Changing a minibinder against a GIY-YIG nuclease family protein

Our target was a GIY-YIG nuclease family protein from the PVC group, with this sequence: MARVSLSESISASDPRPAAYALLSASRQYIYKGACRNLKERLRDHQAGRCPKTRHRRPLELLHFEYCRDYSEALKMETFLKSGQGRKMLKSLLSE

We started from this minibinder: QPSLAERAFVGAPLLRTLIRAIRRLRASGRGTRAAIRRKIRIFLHIWENPNEPDNGPIADDDQ

A model of the two together, with the target as the first chain:
Amino acid sequence: MARVSLSESISASDPRPAAYALLSASRQYIYKGACRNLKERLRDHQAGRCPKTRHRRPLELLHFEYCRDYSEALKMETFLKSGQGRKMLKSLLSE
Amino acid sequence: QPSLAERAFVGAPLLRTLIRAIRRLRASGRGTRAAIRRKIRIFLHIWENPNEPDNGPIADDDQ
Repeated sequence: MARVSLSESISASDPRPAAYALLSASRQYIYKGACRNLKERLRDHQAGRCPKTRHRRPLELLHFEYCRDYSEALKMETFLKSGQGRKMLKSLLSE
Repeated sequence: QPSLAERAFVGAPLLRTLIRAIRRLRASGRGTRAAIRRKIRIFLHIWENPNEPDNGPIADDDQ
């Protein structure tokens, strides 16, 4: 499974907006979202504070894109939810 | 029809993701020339076909 370590990919000192995709352990569910601070949002998901993913934990970070601002992160989230984005994400599952 | 700007917006994350996927293949020892070519073909096809539906089995929640 393709993975990005939190320490490798996220600087604690740089609160960058992002769009992201989380994969459930069953590999049957991919959550897409956008956030203003990726590190904080991932902590929320893992702690069970996000209702849509709480019952799907444990979760794995499948993909993320840092964005210039939150408006761009929302546009990128729309891409991840599109047919092109879904195909891109699913191609990562065969790794 | 998607504009040139929309295609470019989509192209950047696709390329970035492809590069990361190739790096992961190489790190895992599965980065044969054939495997890399297959990844490139998949991503190029995704980029060139914005209106093709995804009929895959993976469930997701809409926001």

Every structure and outcome here came from a model's prediction, and none from an experiment.

We began with Pro53Leu/Gln63Phe, both in the binder's long tail. The backbone of Pro53 hydrogen-bonded to the target's Lys87, while Gln63 only grazed the target's Lys52. In the prediction, the pair appeared detrimental to binding. Leu53 hardly reached Lys87, and Phe63 found no lasting partner. The proline may have held the tail in a useful shape, though either change could have been responsible. The starting design remained our baseline.

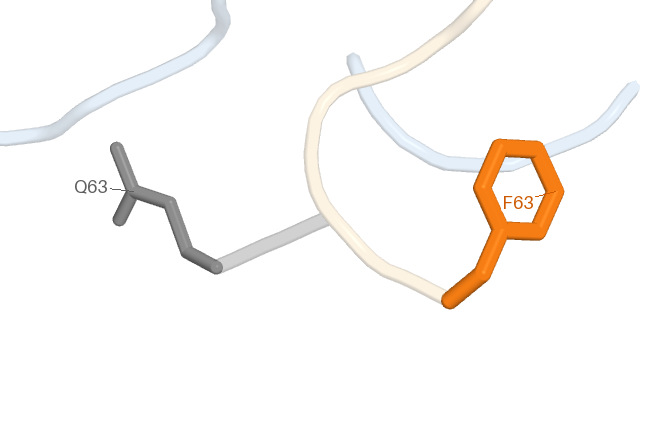
Gln63Phe, with the old binder laid onto the new pose and no target residue near enough to draw; in close-ups, old side chains are gray, new ones orange and target residues blue. Here and below, any dashes link polar atoms that lie close in one sampled model; a bond that most other predictions lack is treated as absent in the text.

Next came Phe43Val/Asp61Pro. Phe43, in the binder's second helix, rested on the target's Met88, and Asp61, in the tail, lay against the target's Tyr29. The model said this made the binder bind far worse, and it could not place the mutant with confidence. Valine may have been too short to cover Met88, or proline may have constrained the tail badly.

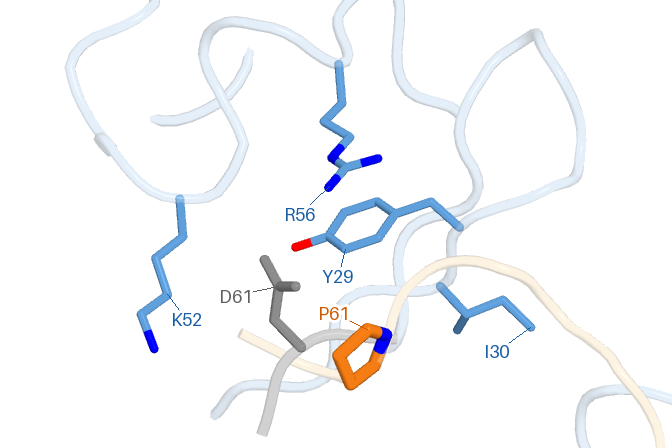
Asp61Pro, laid onto the earlier pose, with the target's Tyr29, Ile30, Lys52 and Arg56.

Glu52Gln/Asp54Trp changed two acids in the tail. Glu52 had a salt bridge and a backbone hydrogen bond to the target's Lys87. Asp54 lay against the target's Arg86 and Lys87, with salt bridges to Arg86 and Lys90. The predicted affinity came out far behind the baseline, and no reliable pose emerged. That stretch of target helix is strongly positive, so removing the matching negative charges was a plausible cause.

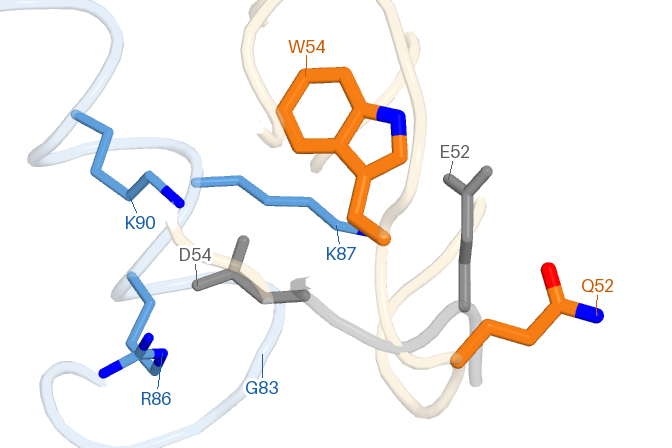
Glu52Gln/Asp54Trp, laid onto the earlier pose, with the target's Arg86, Lys87 and Lys90.

Then we had Arg30Leu, in the loop between the binder's helices, where the arginine just brushed the target's Glu95. Following this change, the modelled complex showed impaired binding. Leu30 made no steady contact. Elsewhere, the binder's Asp61 gained the target's Tyr31, and its Pro13 lost the target's Glu65. Those shifts explained little, but a positive charge near Glu95 may have helped even at a distance.

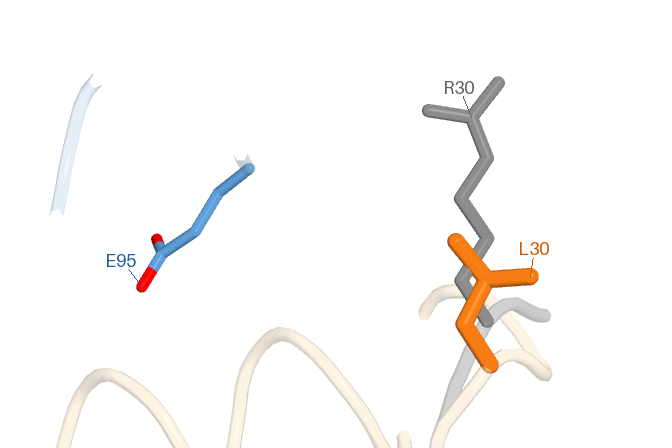
Arg30Leu, with the target's Glu95.

Asp54Lys/Asp61Ile returned to the aspartate that bridged the target's Arg86 and Lys90, and to the one beside its Tyr29. With these changes, the complex was expected to be much less stable, and the pose was uncertain. Lysine would have faced like charges, which seemed the likelier problem. Both mutants lacking Asp54 had fared badly, although each carried a second change.

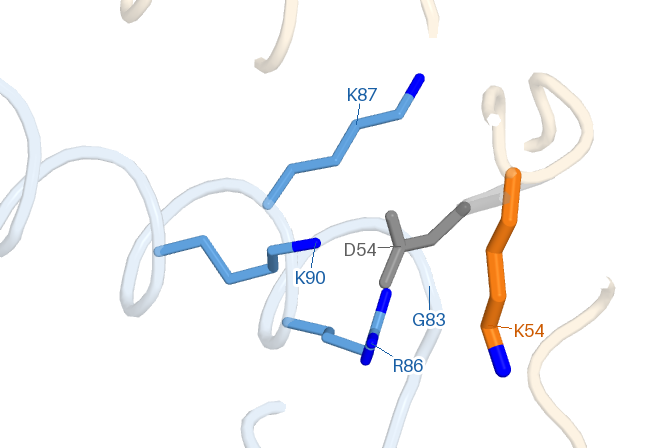
Asp54Lys, with the target's Arg86, Lys87 and Lys90.

Val10Ala/Leu44Ala shortened a side chain in each helix. Val10 sat on the target's Phe79, and Leu44 had no regular contact with the target. This binder was predicted to outbind the baseline. Ala10 still touched Phe79, and Ala44 still had no partner. The binder's Phe9, Pro50 and Asp54 gained packing against the target's Phe79, Gln84 and Lys90, respectively, while its Pro13 lost Glu65. Alanine suits helices, and the binder may have settled a little differently, but we could not credit either change alone. We carried both forward as the new baseline.

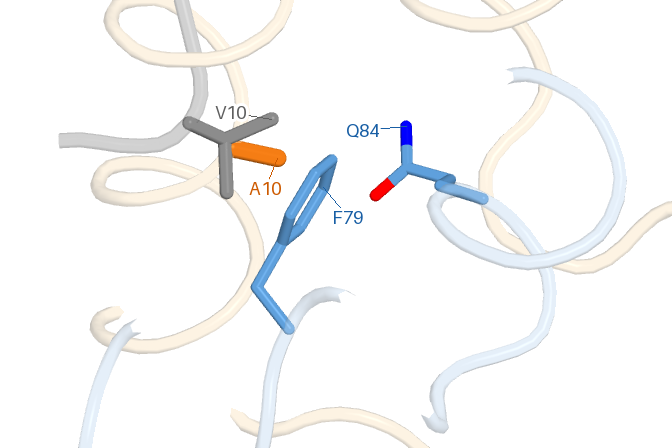
Val10Ala, with the target's Phe79 and Gln84.

On that background came Pro13Ile. The proline sat within the binder's first helix, against the target's Met76 and Phe79. The change appeared beneficial to predicted binding. Ile13 kept those partners and reached the target's Met88. The binder's Ile46 also settled onto Met88, while its Phe9 left Phe79. Proline cannot donate a helical backbone hydrogen bond, so a branched hydrophobic residue probably suited both the helix and the greasy surface beneath it. This mutant became the baseline.

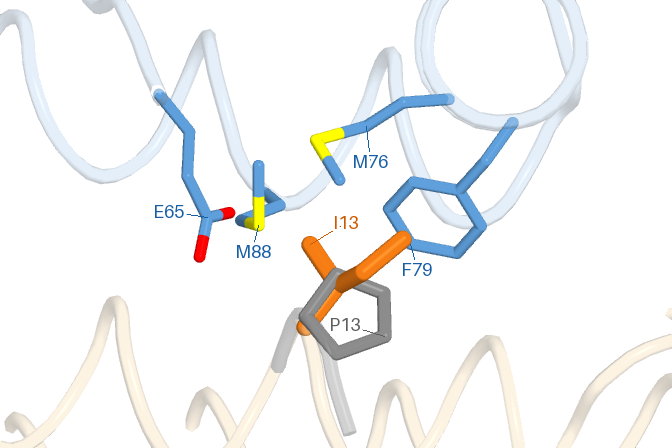
Pro13Ile, with the target's Glu65, Met76, Phe79 and Met88.

Next was Asp61Phe. In the current baseline, the aspartate hydrogen-bonded to the target's Tyr29 and lay against both it and Tyr31. By the model's account, the mutant bound no differently. Yet Phe61 spread across the target's Tyr29, Ile30, Tyr31, Lys52, Thr53 and Arg56, and made a backbone hydrogen bond with Ile30. Perhaps contacts near the end of a flexible tail were worth little. We kept the baseline.

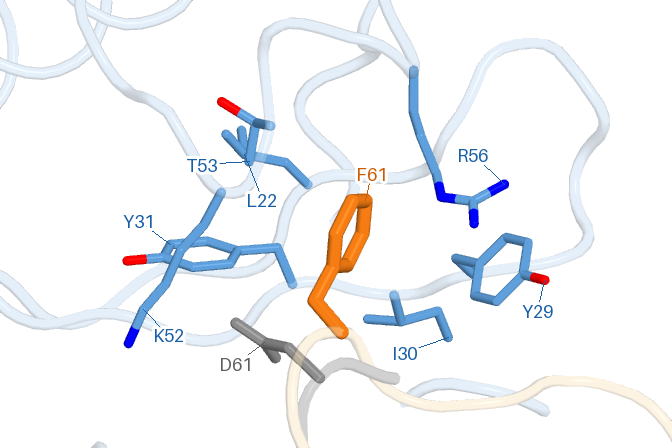
Asp61Phe, with target residues including Tyr29, Ile30, Tyr31 and Arg56.

Asp61Glu lengthened the same acid beside those target tyrosines. Its computed affinity came out even with the baseline. Glu61 scarcely met Tyr29, while the binder's Asp62 picked up a salt bridge to the target's Arg56. The tail seemed able to trade one contact for another.

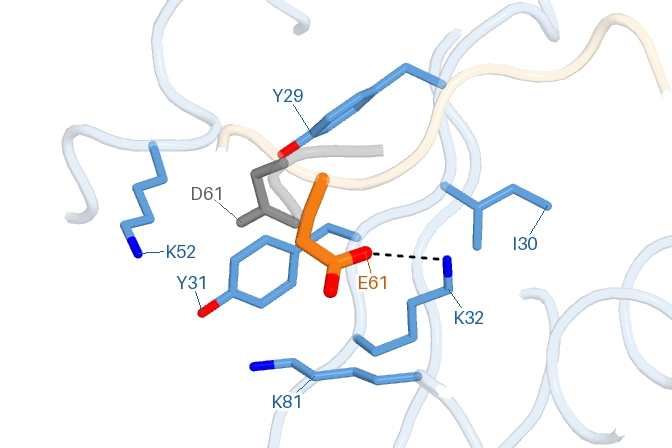
Asp61Glu, with target residues including Tyr29, Tyr31 and Lys32.

Arg20Lys/Asp61Ser changed that aspartate again, along with a first-helix arginine that lay on the target's Glu65 and formed a salt bridge with it. Following these changes, the complex showed unchanged binding in the model. Lys20 only skimmed the target's Phe64 and Glu65. Ser61 touched the target's Tyr31 and hydrogen-bonded to the backbone of Ile30. The binder's Arg16 still paired with Glu65, which may have made the bridge from position 20 dispensable.

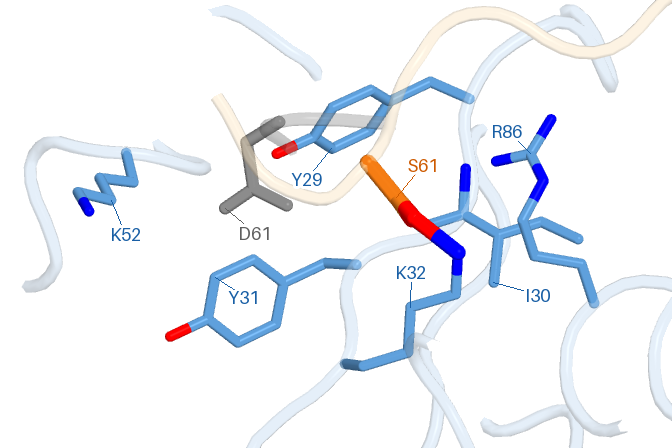
Asp61Ser, with target residues including Tyr29, Ile30 and Tyr31.

Ile58Asp replaced a tail residue nestled among the target's Gln28, Tyr29, Ile30, Lys90 and Leu93. The resulting complex was predicted to be about as stable as before. Asp58 gave up those contacts for a salt bridge with the target's Arg86, and the binder's Ala59 lost its backbone hydrogen bonds to Gln28 and Ile30. The new charge pairing may have offset those losses. The baseline stood.

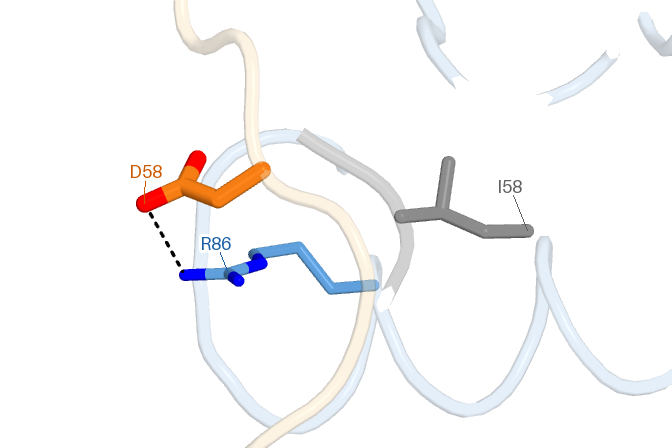
Ile58Asp, with the old binder laid onto the new pose, beside the target's Arg86.

Arg16Tyr/Arg24Ile changed two arginines along the first helix. Arg16 formed a salt bridge with the target's Glu65, and Arg24 with its Glu95. This binder was predicted to underperform the baseline badly, with no trustworthy pose. Neither replacement could form a salt bridge, so the helix may have lost the charges that helped to position it. We could not tell which loss mattered more.

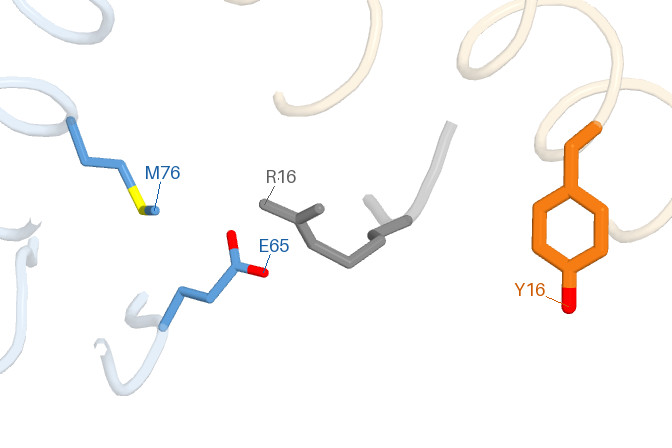
Arg16Tyr, laid onto the earlier pose, with the target's Glu65 and Met76.

Then came Leu4Pro/Ile13Val. Leu4, near the start of the first helix, had no steady partner, while Ile13 covered the target's Met76, Phe79 and Met88. The pair appeared inconsequential for predicted binding. Pro4 stayed clear of the target, and Val13 kept the isoleucine's partners. The binder's Phe9 regained Phe79, and its Arg16 lost some packing on Glu65. A smaller branched side chain seemed sufficient at 13, and proline is usually easier to accommodate at the start of a helix.

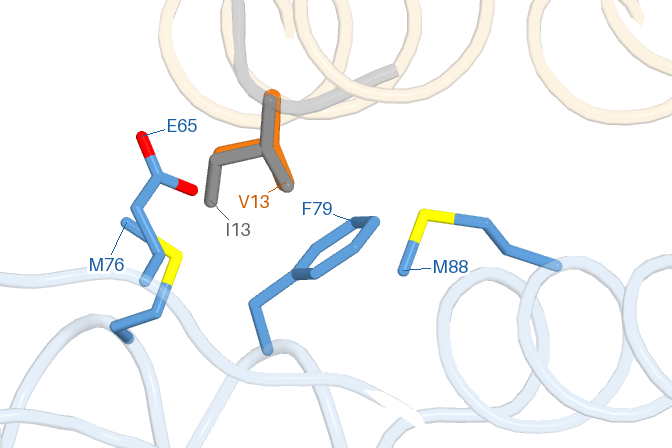
Ile13Val, with the target's Glu65, Met76, Phe79 and Met88.

Arg24Glu/Arg38Trp changed the arginine paired with the target's Glu95 and a second-helix arginine with no consistent target contact. The prediction was that this made the binder bind far worse, and the model found no convincing placement. Glu24 would have put an acid opposite an acid. Both mutants lacking Arg24 had now dropped sharply, which pointed to that charge without excluding an effect of the tryptophan.

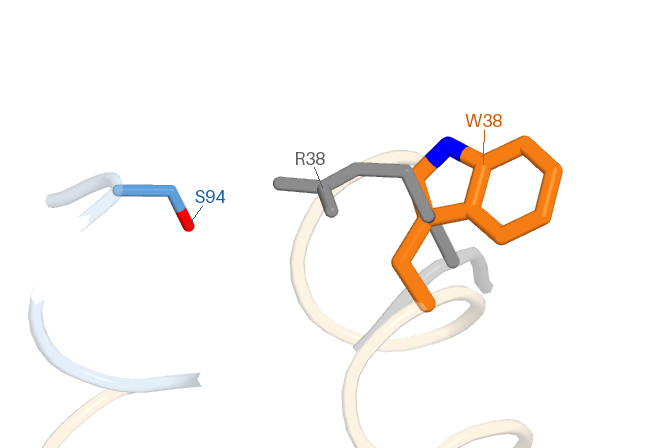
Arg38Trp, laid onto the earlier pose, with the target's Ser94.

Phe9Tyr added a hydroxyl to the first-helix ring that rested on the target's Lys75 and Met76. Its predicted affinity came out level with the baseline. Tyr9 stayed on Lys75 and hydrogen-bonded to the backbone of Met76, while the binder's Ile46 slipped off the target's Met88. The polar contact may simply have made up for lost packing.

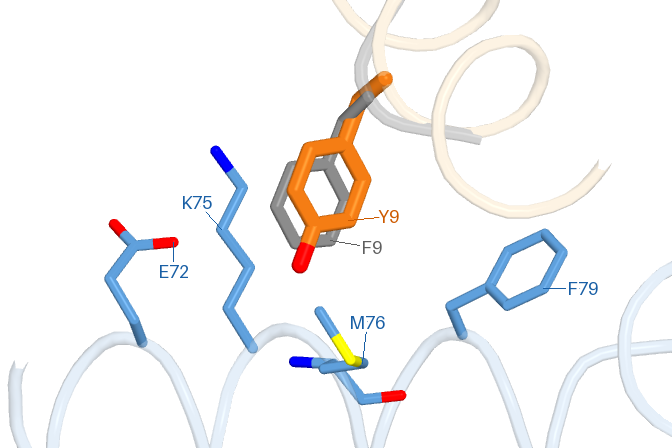
Phe9Tyr, with the target's Glu72, Lys75, Met76 and Phe79.

Ala12Gln/Trp47Tyr touched both helices. Ala12 had no persistent contact, and Trp47 lay only lightly against the target's Gln84. Following these changes, modelled binding was essentially unchanged. Gln12 found no partner, and Tyr47 hydrogen-bonded to Gln84 through its backbone. Neither side chain seemed to contribute much to the interface, so we kept the baseline.

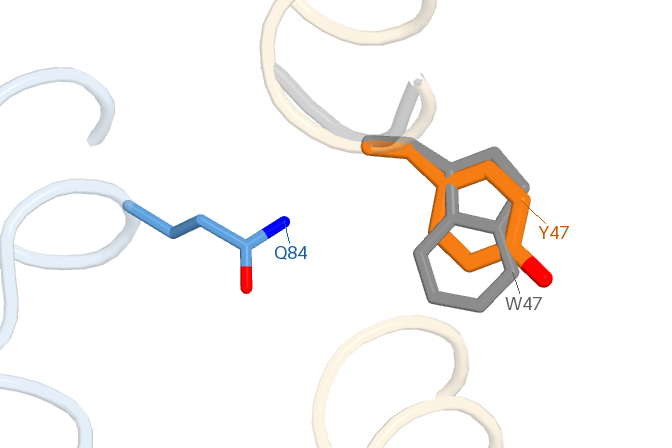
Trp47Tyr, with the target's Gln84.

Ala10Val/Ile13Val restored the original residue at 10, where alanine touched the target's Phe79, and shortened the isoleucine over the target's Met76, Phe79 and Met88. The complex was expected to be as stable as before. Val10 stayed on Phe79, and Val13 held Met76 and Phe79 but no longer Met88. Again the binder's Phe9 gained Phe79, and its Arg16 lost packing on Glu65. Position 10 apparently accepted either residue here, hinting that Leu44Ala had contributed to the earlier gain, though it was never tried alone.

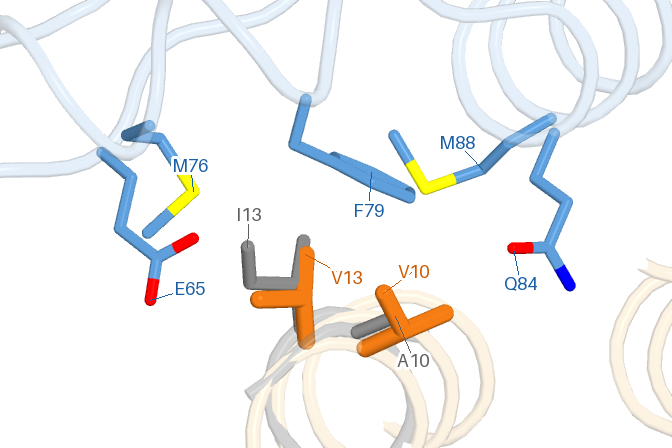
Ala10Val/Ile13Val, with the target's Glu65, Met76, Phe79, Gln84 and Met88.

The best design overall was therefore Val10Ala/Pro13Ile/Leu44Ala, with a confidently modelled interface and predicted binding far better than the start. Its sequence was: QPSLAERAFAGAILLRTLIRAIRRLRASGRGTRAAIRRKIRIFAHIWENPNEPDNGPIADDDQ

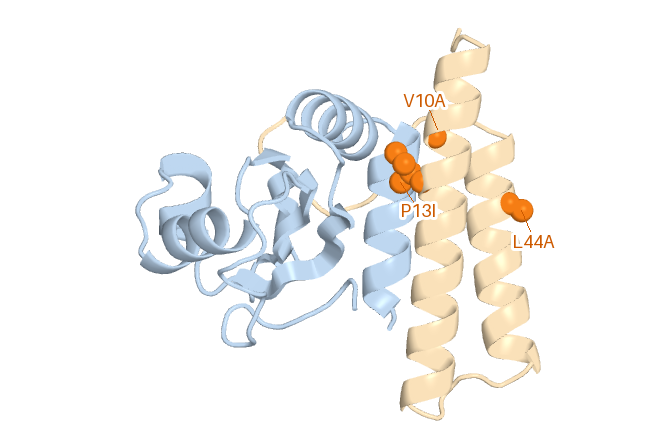
The whole final complex, with the target pale blue, the binder pale orange and the side chains that differ from the start as orange spheres.

So what did this target want? The predictions favored a hydrophobic face over its Met76, Phe79, Met88 and Leu92, supplied by the binder's Phe9, Ala10, Ile13, Leu14, Thr17, Phe43 and Ile46. The clearest preference was for isoleucine or valine over proline at 13. Tyrosine served at 9, and alanine or valine at 10, while Ala44 was worth keeping.

Around that face, they favored complementary charges. The binder's Arg16 met the target's Glu65, and its Arg24 and Lys39 met Glu95, with Arg30 preferred over leucine nearby. In the tail, Glu52, Asp54 and Asp60 met the target's Lys87, Arg86, Lys90 and Lys32. Position 58 took isoleucine or aspartate, and 61 took aspartate, glutamate, serine or phenylalanine, with no predicted reward for extra contacts.

The things to avoid came mostly from paired changes, so the blame remained uncertain. The predictions counselled against replacing Pro53, shrinking Phe43, putting proline or isoleucine at 61 and, above all, removing or reversing the charges at 16, 24, 52 and 54.